# Side-chain replacements in a nanobody against a DUF424 family protein

Target, a DUF424 family protein from Candidatus Nanopusillus sp. (possibly a single domain of it): MRAYINIYESLQGKIITLCDEELLGRTIKQSDMKYNIGEFYKGELVNLSKVDKEFFEDVSSIHAIGKNVIKRLLDIGIINREDLNKVRYIGDVPILLIFYV

Starting nanobody, numbered sequentially rather than by an antibody scheme: QVQLVESGGGLVQAGGSLTLSCVASGRTARLFAMGWFRQAPGKEREFVAAIVLLSDVTNYADSVKGRFTISRDDAKNTVYLQMNSLKPEETAVYYCAAAVYPGGYDRPGAYAYWGQGTQVTVSS

Computed backbone of the complex, before any changes:
Amino acid sequence: MRAYINIYESLQGKIITLCDEELLGRTIKQSDMKYNIGEFYKGELVNLSKVDKEFFEDVSSIHAIGKNVIKRLLDIGIINREDLNKVRYIGDVPILLIFYV
Amino acid sequence: QVQLVESGGGLVQAGGSLTLSCVASGRTARLFAMGWFRQAPGKEREFVAAIVLLSDVTNYADSVKGRFTISRDDAKNTVYLQMNSLKPEETAVYYCAAAVYPGGYDRPGAYAYWGQGTQVTVSS
């Protein structure tokens, strides 16, 4: 299973974005709201099986869009079941934003 | 944080082959890509090859395509450069480099960590 991963540096640590392969470039809609999944999520297409917990050392925030990236974060223990309550949907697309101190 | 140590350089005759190794140590789990550059005396550092560690996608300079192969061994944190059909003009110091960000692998500025280099000399 593949996904786009990007990394931005901040004063608090890394900002890591993850986006399911099929979602990059889409405009997703709910009611009057449109959201284009664009350059913020564009990075390198990677195999999610190679993305392990240690990749997220010193992370300041995680921006995940799509079922597969969220499942991977759960599987490797970066998020837990309680964090799934923070998932929001635009249409049928799940979005998870996590900020650390 | 990350140290890179190259090995495998030496003297080889034109048409010959050589394998370079780069061992990464330290906080290597966060590395996104590793690459090879080379620098001949009086010239700028030149891109040779790169591999994305999270996908095994490879990139090569046009001048080495078909003759050089970059590969890696996750178990040993090691990246290899197999160089075949070597030419005298490929005499240079070869540097291993590691990136923590995606993209721009053909540019030295994309790489945060560098090895000290290994000399490759190709005699005619």

All structures and effects on binding described here are computed, not measured.

## CDR1 and CDR2 around target Glu44

The first candidate, p.Phe32Glu + p.Ser55Ile, shows greatly reduced predicted binding relative to the starting design. In CDR1, Phe32 rests against target Ile7, Glu44 and Phe55, while CDR2 Ser55 only skirts target Leu45, Val46, Asn47 and Lys50. The candidate cannot be placed reliably on the target. A carboxylate probably suits neither the hydrophobic neighbours of position 32 nor the acidic one, although Ile55 may share the blame.

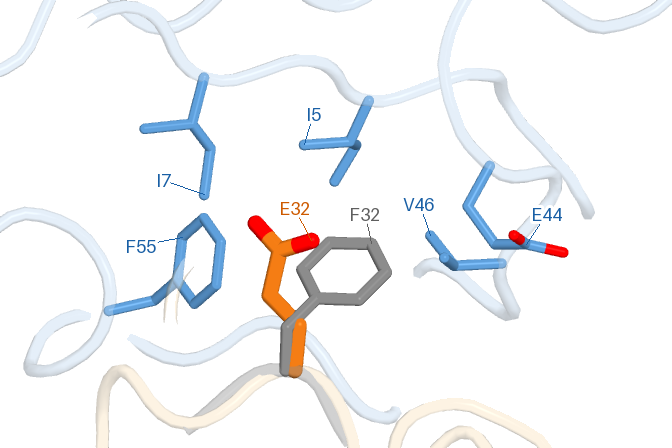
p.Phe32Glu laid onto the earlier design's pose near target Ile7, Glu44 and Phe55, with the old side chain gray, the new one orange and target residues blue. The close-ups each come from a single predicted structure, whose polar contacts are dashed; the text goes by what most predictions agree on, which may be fewer bonds.

Combining p.Phe32Arg + p.Val52Phe is predicted to be very harmful. CDR2 Val52 lies against target Glu44, and no dependable structure shows where its replacement goes. Arginine could in principle pair with Glu44, but it would also bring charge up to target Ile7 and Phe55, and the ring at 52 may be too bulky.

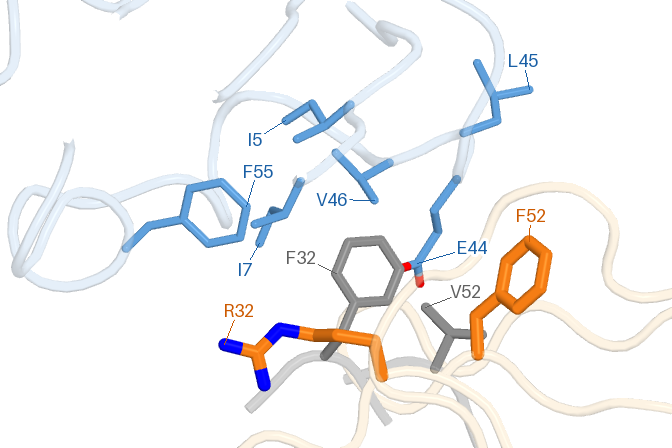
p.Phe32Arg + p.Val52Phe, with target Ile7, Glu44, Val46 and Phe55.

With p.Val52His + p.Ser55Met, affinity is expected to fall sharply. Both CDR2 side chains grow beside the target strand running from Glu44 to Asn47, and the binding mode becomes uncertain. Crowding is a plausible cause, though either residue could be responsible.

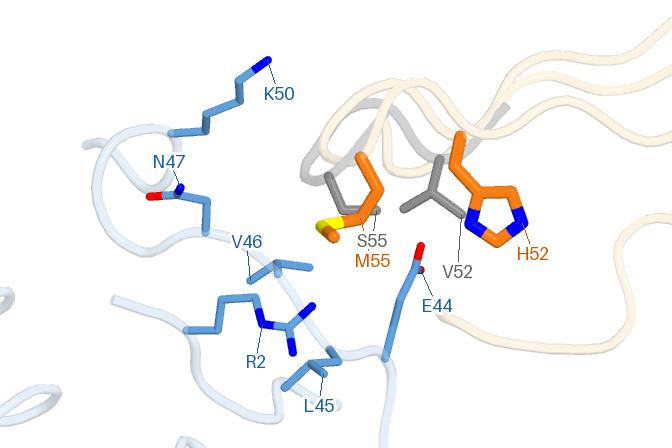
p.Val52His + p.Ser55Met, with target Glu44 to Asn47 and Lys50.

## CDR3 and its partner loops

The CDR3 pair p.Gly103Glu + p.Tyr105Asn greatly reduces predicted binding. Tyr105 both leans on target Glu44 and hydrogen-bonds to it, while Gly103 just grazes that residue. The new contacts cannot be determined, but asparagine lacks tyrosine's reach and flat surface, and Glu103 would set one negative charge near another.

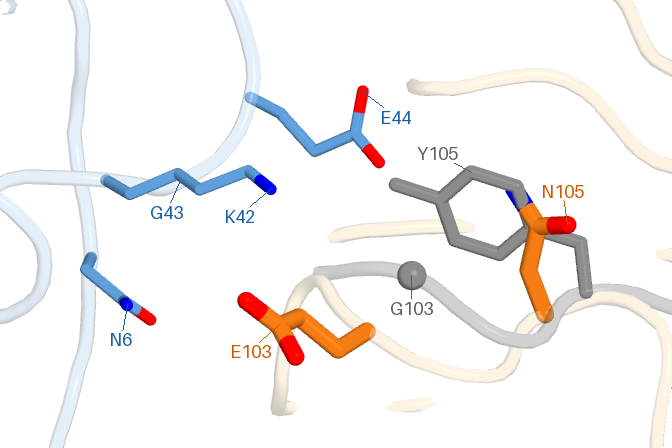
p.Gly103Glu + p.Tyr105Asn, with target Asn6, Lys42, Gly43 and Glu44.

On its own, p.Arg30Lys is predicted to be harmful. CDR1 Arg30 sits close to the like charge of target Lys14, and lysine keeps that charge. The candidate has no trustworthy placement, and the known contacts do not explain why so conservative a replacement loses ground.

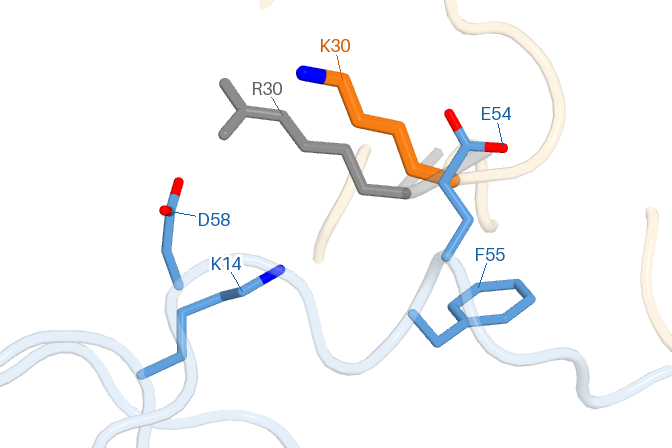
p.Arg30Lys, with target Lys14, Glu54, Phe55 and Asp58.

Predicted binding is much reduced by p.Ser55Gly + p.Tyr105Phe, and the modelled complex is unreliable. Each replacement removes a hydroxyl. That of Tyr105 is the likely hydrogen-bond donor to target Glu44, which phenylalanine cannot imitate, though glycine at 55 may also loosen CDR2.

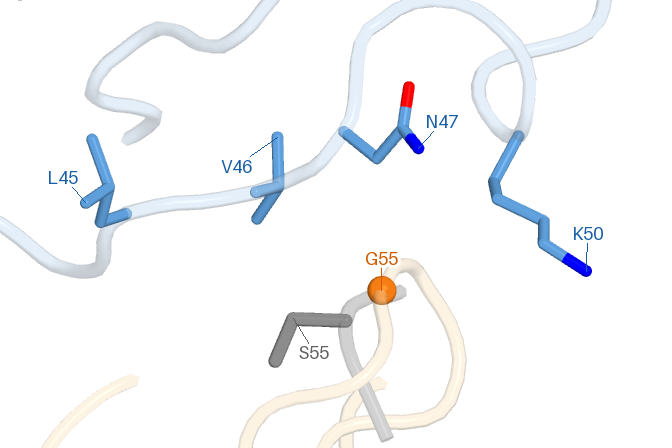
p.Ser55Gly, with target Leu45, Val46, Asn47 and Lys50.

The candidate p.Arg30Lys + p.Phe32Met is expected to enhance affinity and becomes the running best. Met32 keeps the contacts of phenylalanine with target Ile7, Glu44 and Phe55, Lys30 only brushes target Lys14, and CDR3 Pro102 gains a contact with target Ile7. Since Lys30 alone is predicted to be harmful, methionine makes the difference in this background. Its flexible, nonpolar chain may fit the patch better than a rigid ring.

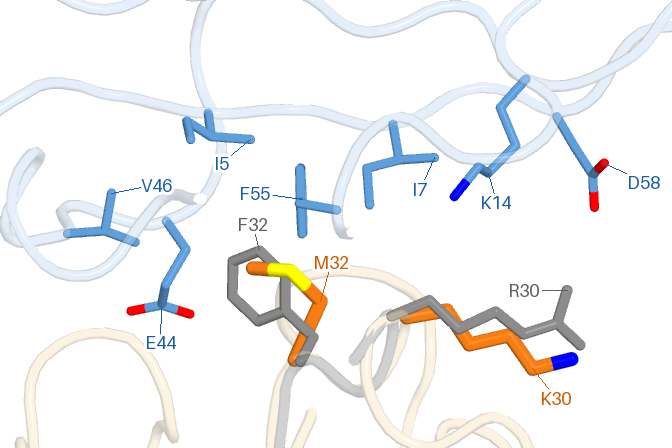
p.Arg30Lys + p.Phe32Met, with target Ile7, Lys14, Glu44 and Phe55.

## CDR2 and the periphery of the interface

Introducing p.Leu54Asn + p.Asp56Phe is expected to reduce affinity severely. In CDR2, Leu54 nestles among target Val46, Lys50 and Phe55, with its backbone hydrogen-bonded to that of target Asn47, and Asp56 forms a salt bridge with target Lys50. No convincing complex emerges. The pair seems to invert the chemistry needed, putting a polar group in a hydrophobic site and an uncharged ring in place of a lysine's partner.

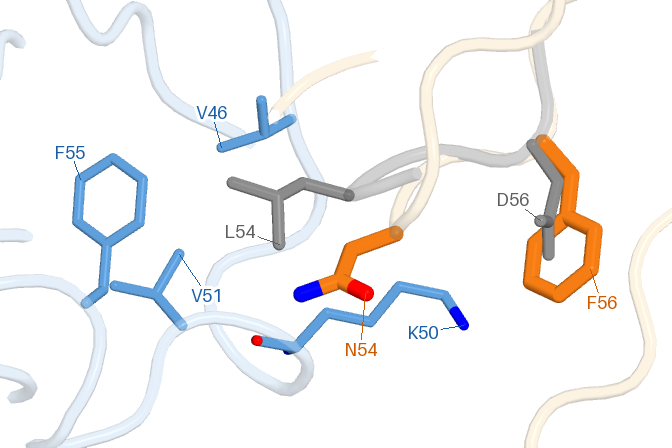
p.Leu54Asn + p.Asp56Phe laid onto the earlier design's pose, with target Val46, Lys50, Val51 and Phe55.

For p.Ala29Thr + p.Val52Phe, predicted binding is greatly reduced. CDR1 Ala29 touches Glu54 on a target helix, and the candidate's own contacts are uncertain. This is another poor result with a ring at 52, which casts suspicion on bulk there without clearing the β-branched threonine.

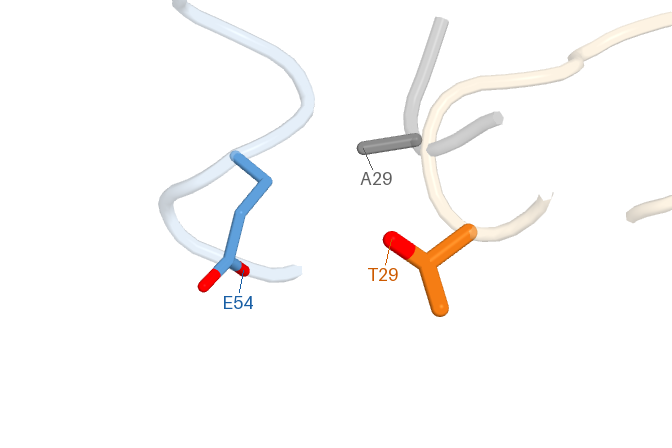
p.Ala29Thr, with target Glu54.

The single replacement p.Pro108Ala is predicted to be helpful and is carried forward. Neither residue at this CDR3 position makes a lasting contact with the target, and the only difference noted elsewhere is that Pro102 loses touch with target Asn6. The contacts do not account for the gain; releasing proline's backbone constraint may let the loop settle differently.

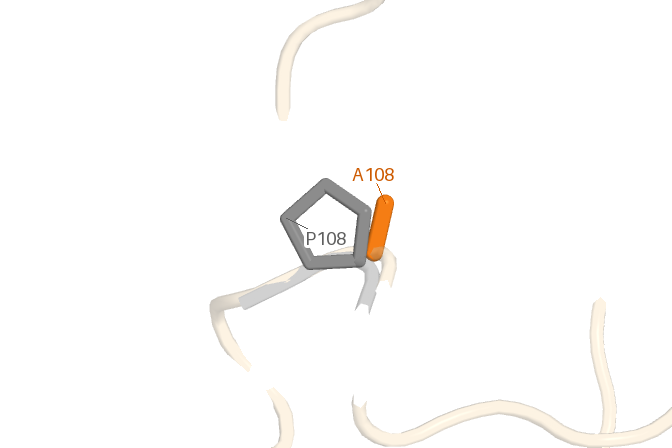
p.Pro108Ala, with no target residue close enough to be drawn.

Predicted binding is improved by p.Val52Gly + p.Ala108Val, which gives a new running best. Gly52 retains little of valine's contact with target Glu44, and Val108 stays clear of the target. Elsewhere, Ser55 now hydrogen-bonds to target Glu44, while Lys30 lies against target Glu57 and hydrogen-bonds to its backbone. Removing the side chain at 52 may let CDR2 settle closer, consistent with the results for rings there, but a contribution from Val108 cannot be excluded.

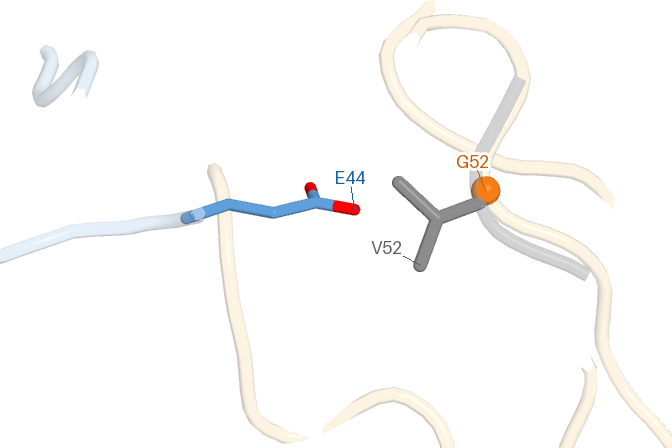
p.Val52Gly, with target Glu44.

## Around target Lys14, Lys50 and Phe55

With p.Lys30His, predicted binding is unchanged, and the running best keeps lysine. His30 gives up both the hydrogen bond and the side-chain contact with target Glu57, and only grazes target Lys14 and Phe55. The newly formed link to Glu57 therefore appears dispensable.

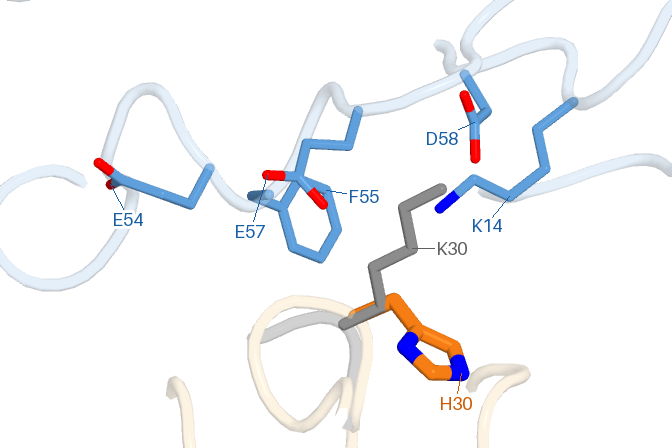
p.Lys30His, with target Lys14, Phe55 and Glu57.

The pair p.Lys30Ile + p.Leu54Tyr is predicted to be harmless but brings no gain, and is not adopted. Ile30 likewise leaves target Glu57. Tyr54 preserves leucine's contacts with target Val46, Lys50 and Phe55 and the backbone bond to target Asn47, and also reaches target Val51, while Ser55 comes to rest on target Glu44. The site at 54 seems to accept an aromatic ring as well as an aliphatic chain.

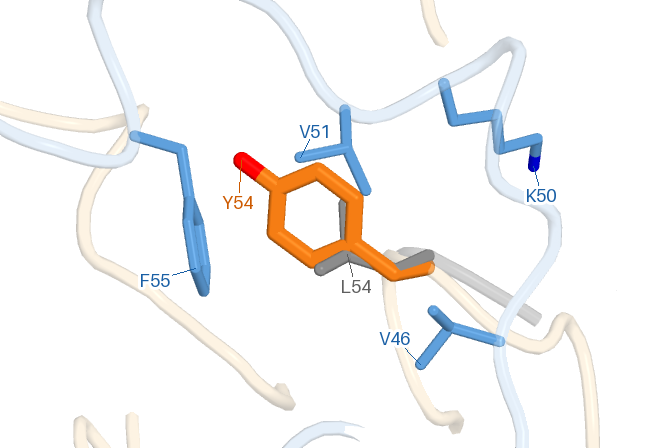
p.Leu54Tyr, with target Val46, Lys50, Val51 and Phe55.

A large reduction in affinity is expected from p.Ser55Gly + p.Asp56Tyr. Gly55 loses serine's hydrogen bond to target Glu44. Tyr56 lies along target Lys50 and hydrogen-bonds to it, but cannot offer the charge pairing of aspartate. A neutral contact may be a poor substitute for the salt bridge, although the two losses cannot be weighed separately.

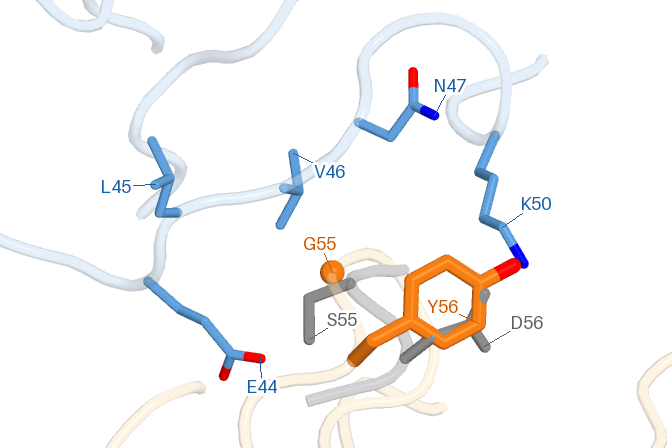
p.Ser55Gly + p.Asp56Tyr, with target Glu44, Asn47 and Lys50.

Together, p.Leu54Glu + p.Tyr105Asp are predicted to be very harmful, and no reliable arrangement is found. Glu54 would bring a charge into the site formed by target Val46 and Phe55, a cost that nearby target Lys50 may not repay. Asp105 would face target Glu44 with a like charge instead of a hydrogen-bond donor.

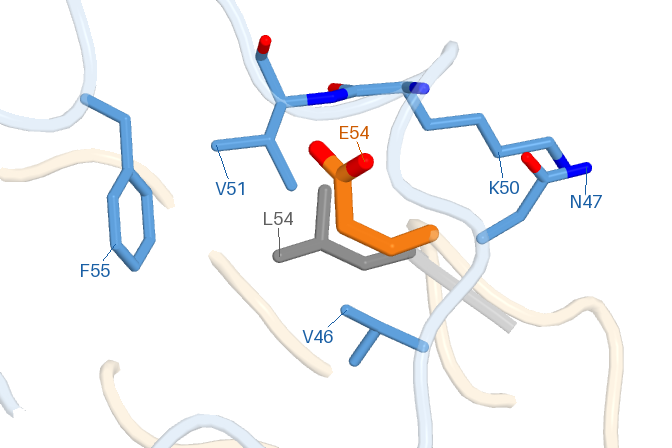
p.Leu54Glu laid onto the earlier design's pose, with target Val46, Asn47, Lys50 and Phe55.

Predicted binding is greatly reduced with p.Met32Phe + p.Tyr105Phe. The restored Phe32 touches target Ile5 as well as Ile7 and Phe55, and Phe105 still lies on target Glu44 but without the hydrogen bond. Tyr101 gains a contact with target Glu9, whereas Arg27 loses its salt bridge to target Asp58 and Lys30 its bond to the target Glu57 backbone. The result fits a preference for methionine at 32, for the hydroxyl at 105, or both; touching more hydrophobic residues is not enough.

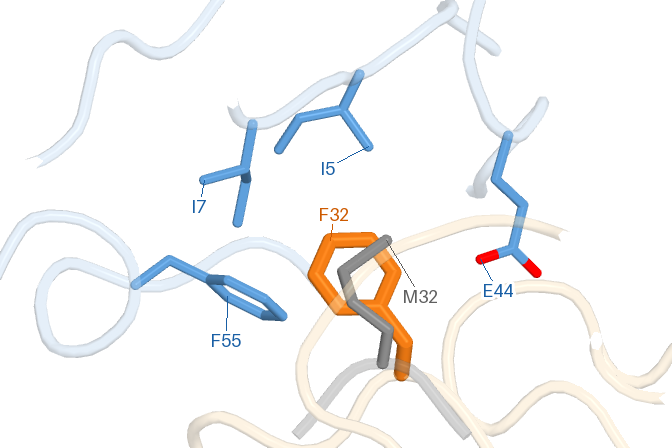
p.Met32Phe, with target Ile5, Ile7, Glu44 and Phe55.

## The acidic residues facing CDR1 and CDR3

The candidate p.Arg27Lys + p.Ala29Trp leaves predicted binding essentially unchanged and is set aside. CDR1 Arg27 forms salt bridges with target Glu57 and Asp58, whereas Lys27 merely brushes Glu57. Trp29 keeps the contact with target Glu54 and extends to target Glu57, to which it hydrogen-bonds. Lys30 lets go of Glu57, and Tyr101 gains contact with target Glu9. Gains and losses may cancel, or this edge may simply matter little.

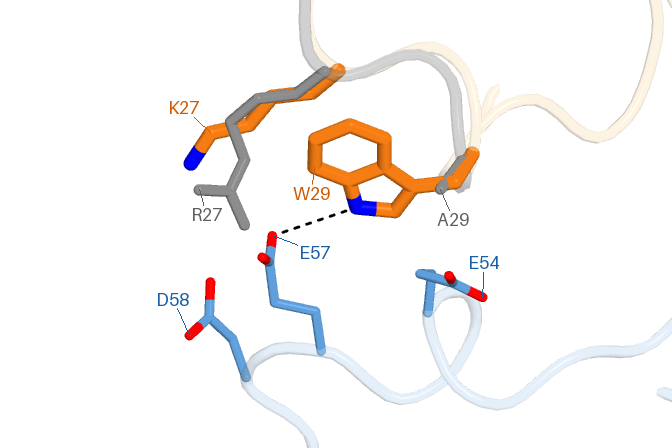
p.Arg27Lys + p.Ala29Trp, with target Glu54, Glu57 and Asp58.

Affinity is expected to stay about the same with p.Arg27Lys + p.Tyr101Leu, so the running best stands. The salt bridges at 27 are again lost. In CDR3, Tyr101 rests on target Ile7 and hydrogen-bonds to target Glu9, while Leu101 touches both without the bond. Lys30 also parts from target Glu57, and Pro102 from target Glu44. This tolerance suggests that nonpolar cover of Ile7 is enough at 101, and that the Arg27 salt bridges are not essential.

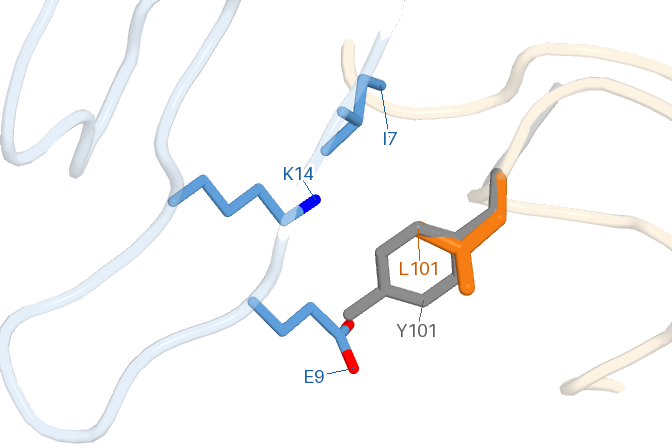
p.Tyr101Leu, with target Ile7, Glu9 and Lys14.

## The interface as a whole

The best design overall carries p.Arg30Lys + p.Phe32Met + p.Val52Gly + p.Pro108Val. Its predicted binding is greatly improved over the start, and its interface is modelled with confidence.

Final sequence: QVQLVESGGGLVQAGGSLTLSCVASGRTAKLMAMGWFRQAPGKEREFVAAIGLLSDVTNYADSVKGRFTISRDDAKNTVYLQMNSLKPEETAVYYCAAAVYPGGYDRVGAYAYWGQGTQVTVSS

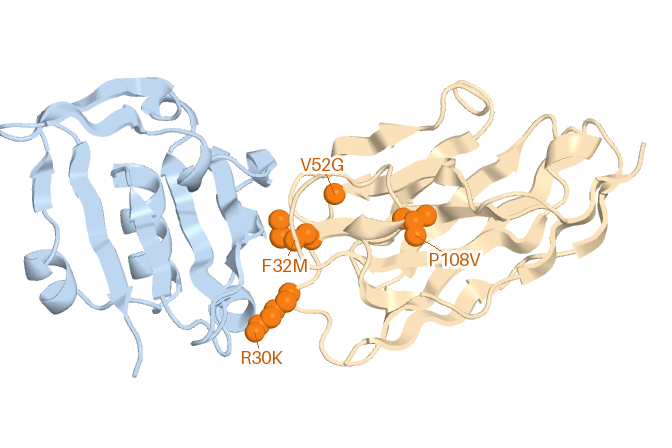
The whole final complex, with the target pale blue, the binder pale orange and the side chains that differ from the start as orange spheres.

The predictions favor nonpolar cover of target Ile7, Val46 and Phe55. On the binder, this means methionine rather than phenylalanine at 32, leucine or tyrosine at 54 with its backbone bond to target Asn47, and tyrosine or leucine at 101, beside Pro102. They also favor partners for two charged target residues: hydrogen bonds from Ser55 and Tyr105 to Glu44, and a salt bridge from Asp56 to Lys50. Glycine at 52 and a small nonpolar residue in place of Pro108 accompany the gains, probably by influencing loop shape or fit. The CDR1 edge facing target Glu54, Glu57 and Asp58 appears more forgiving, since its polar contacts can be traded or lost with little predicted effect.

The predictions disfavor charge at binder position 32, small polar or acidic residues at 54, rings at 52, acidic residues facing target Glu44, and the loss of Ser55, Asp56 or Tyr105. Each of these was tested only alongside another replacement, so they are patterns across candidates rather than isolated effects.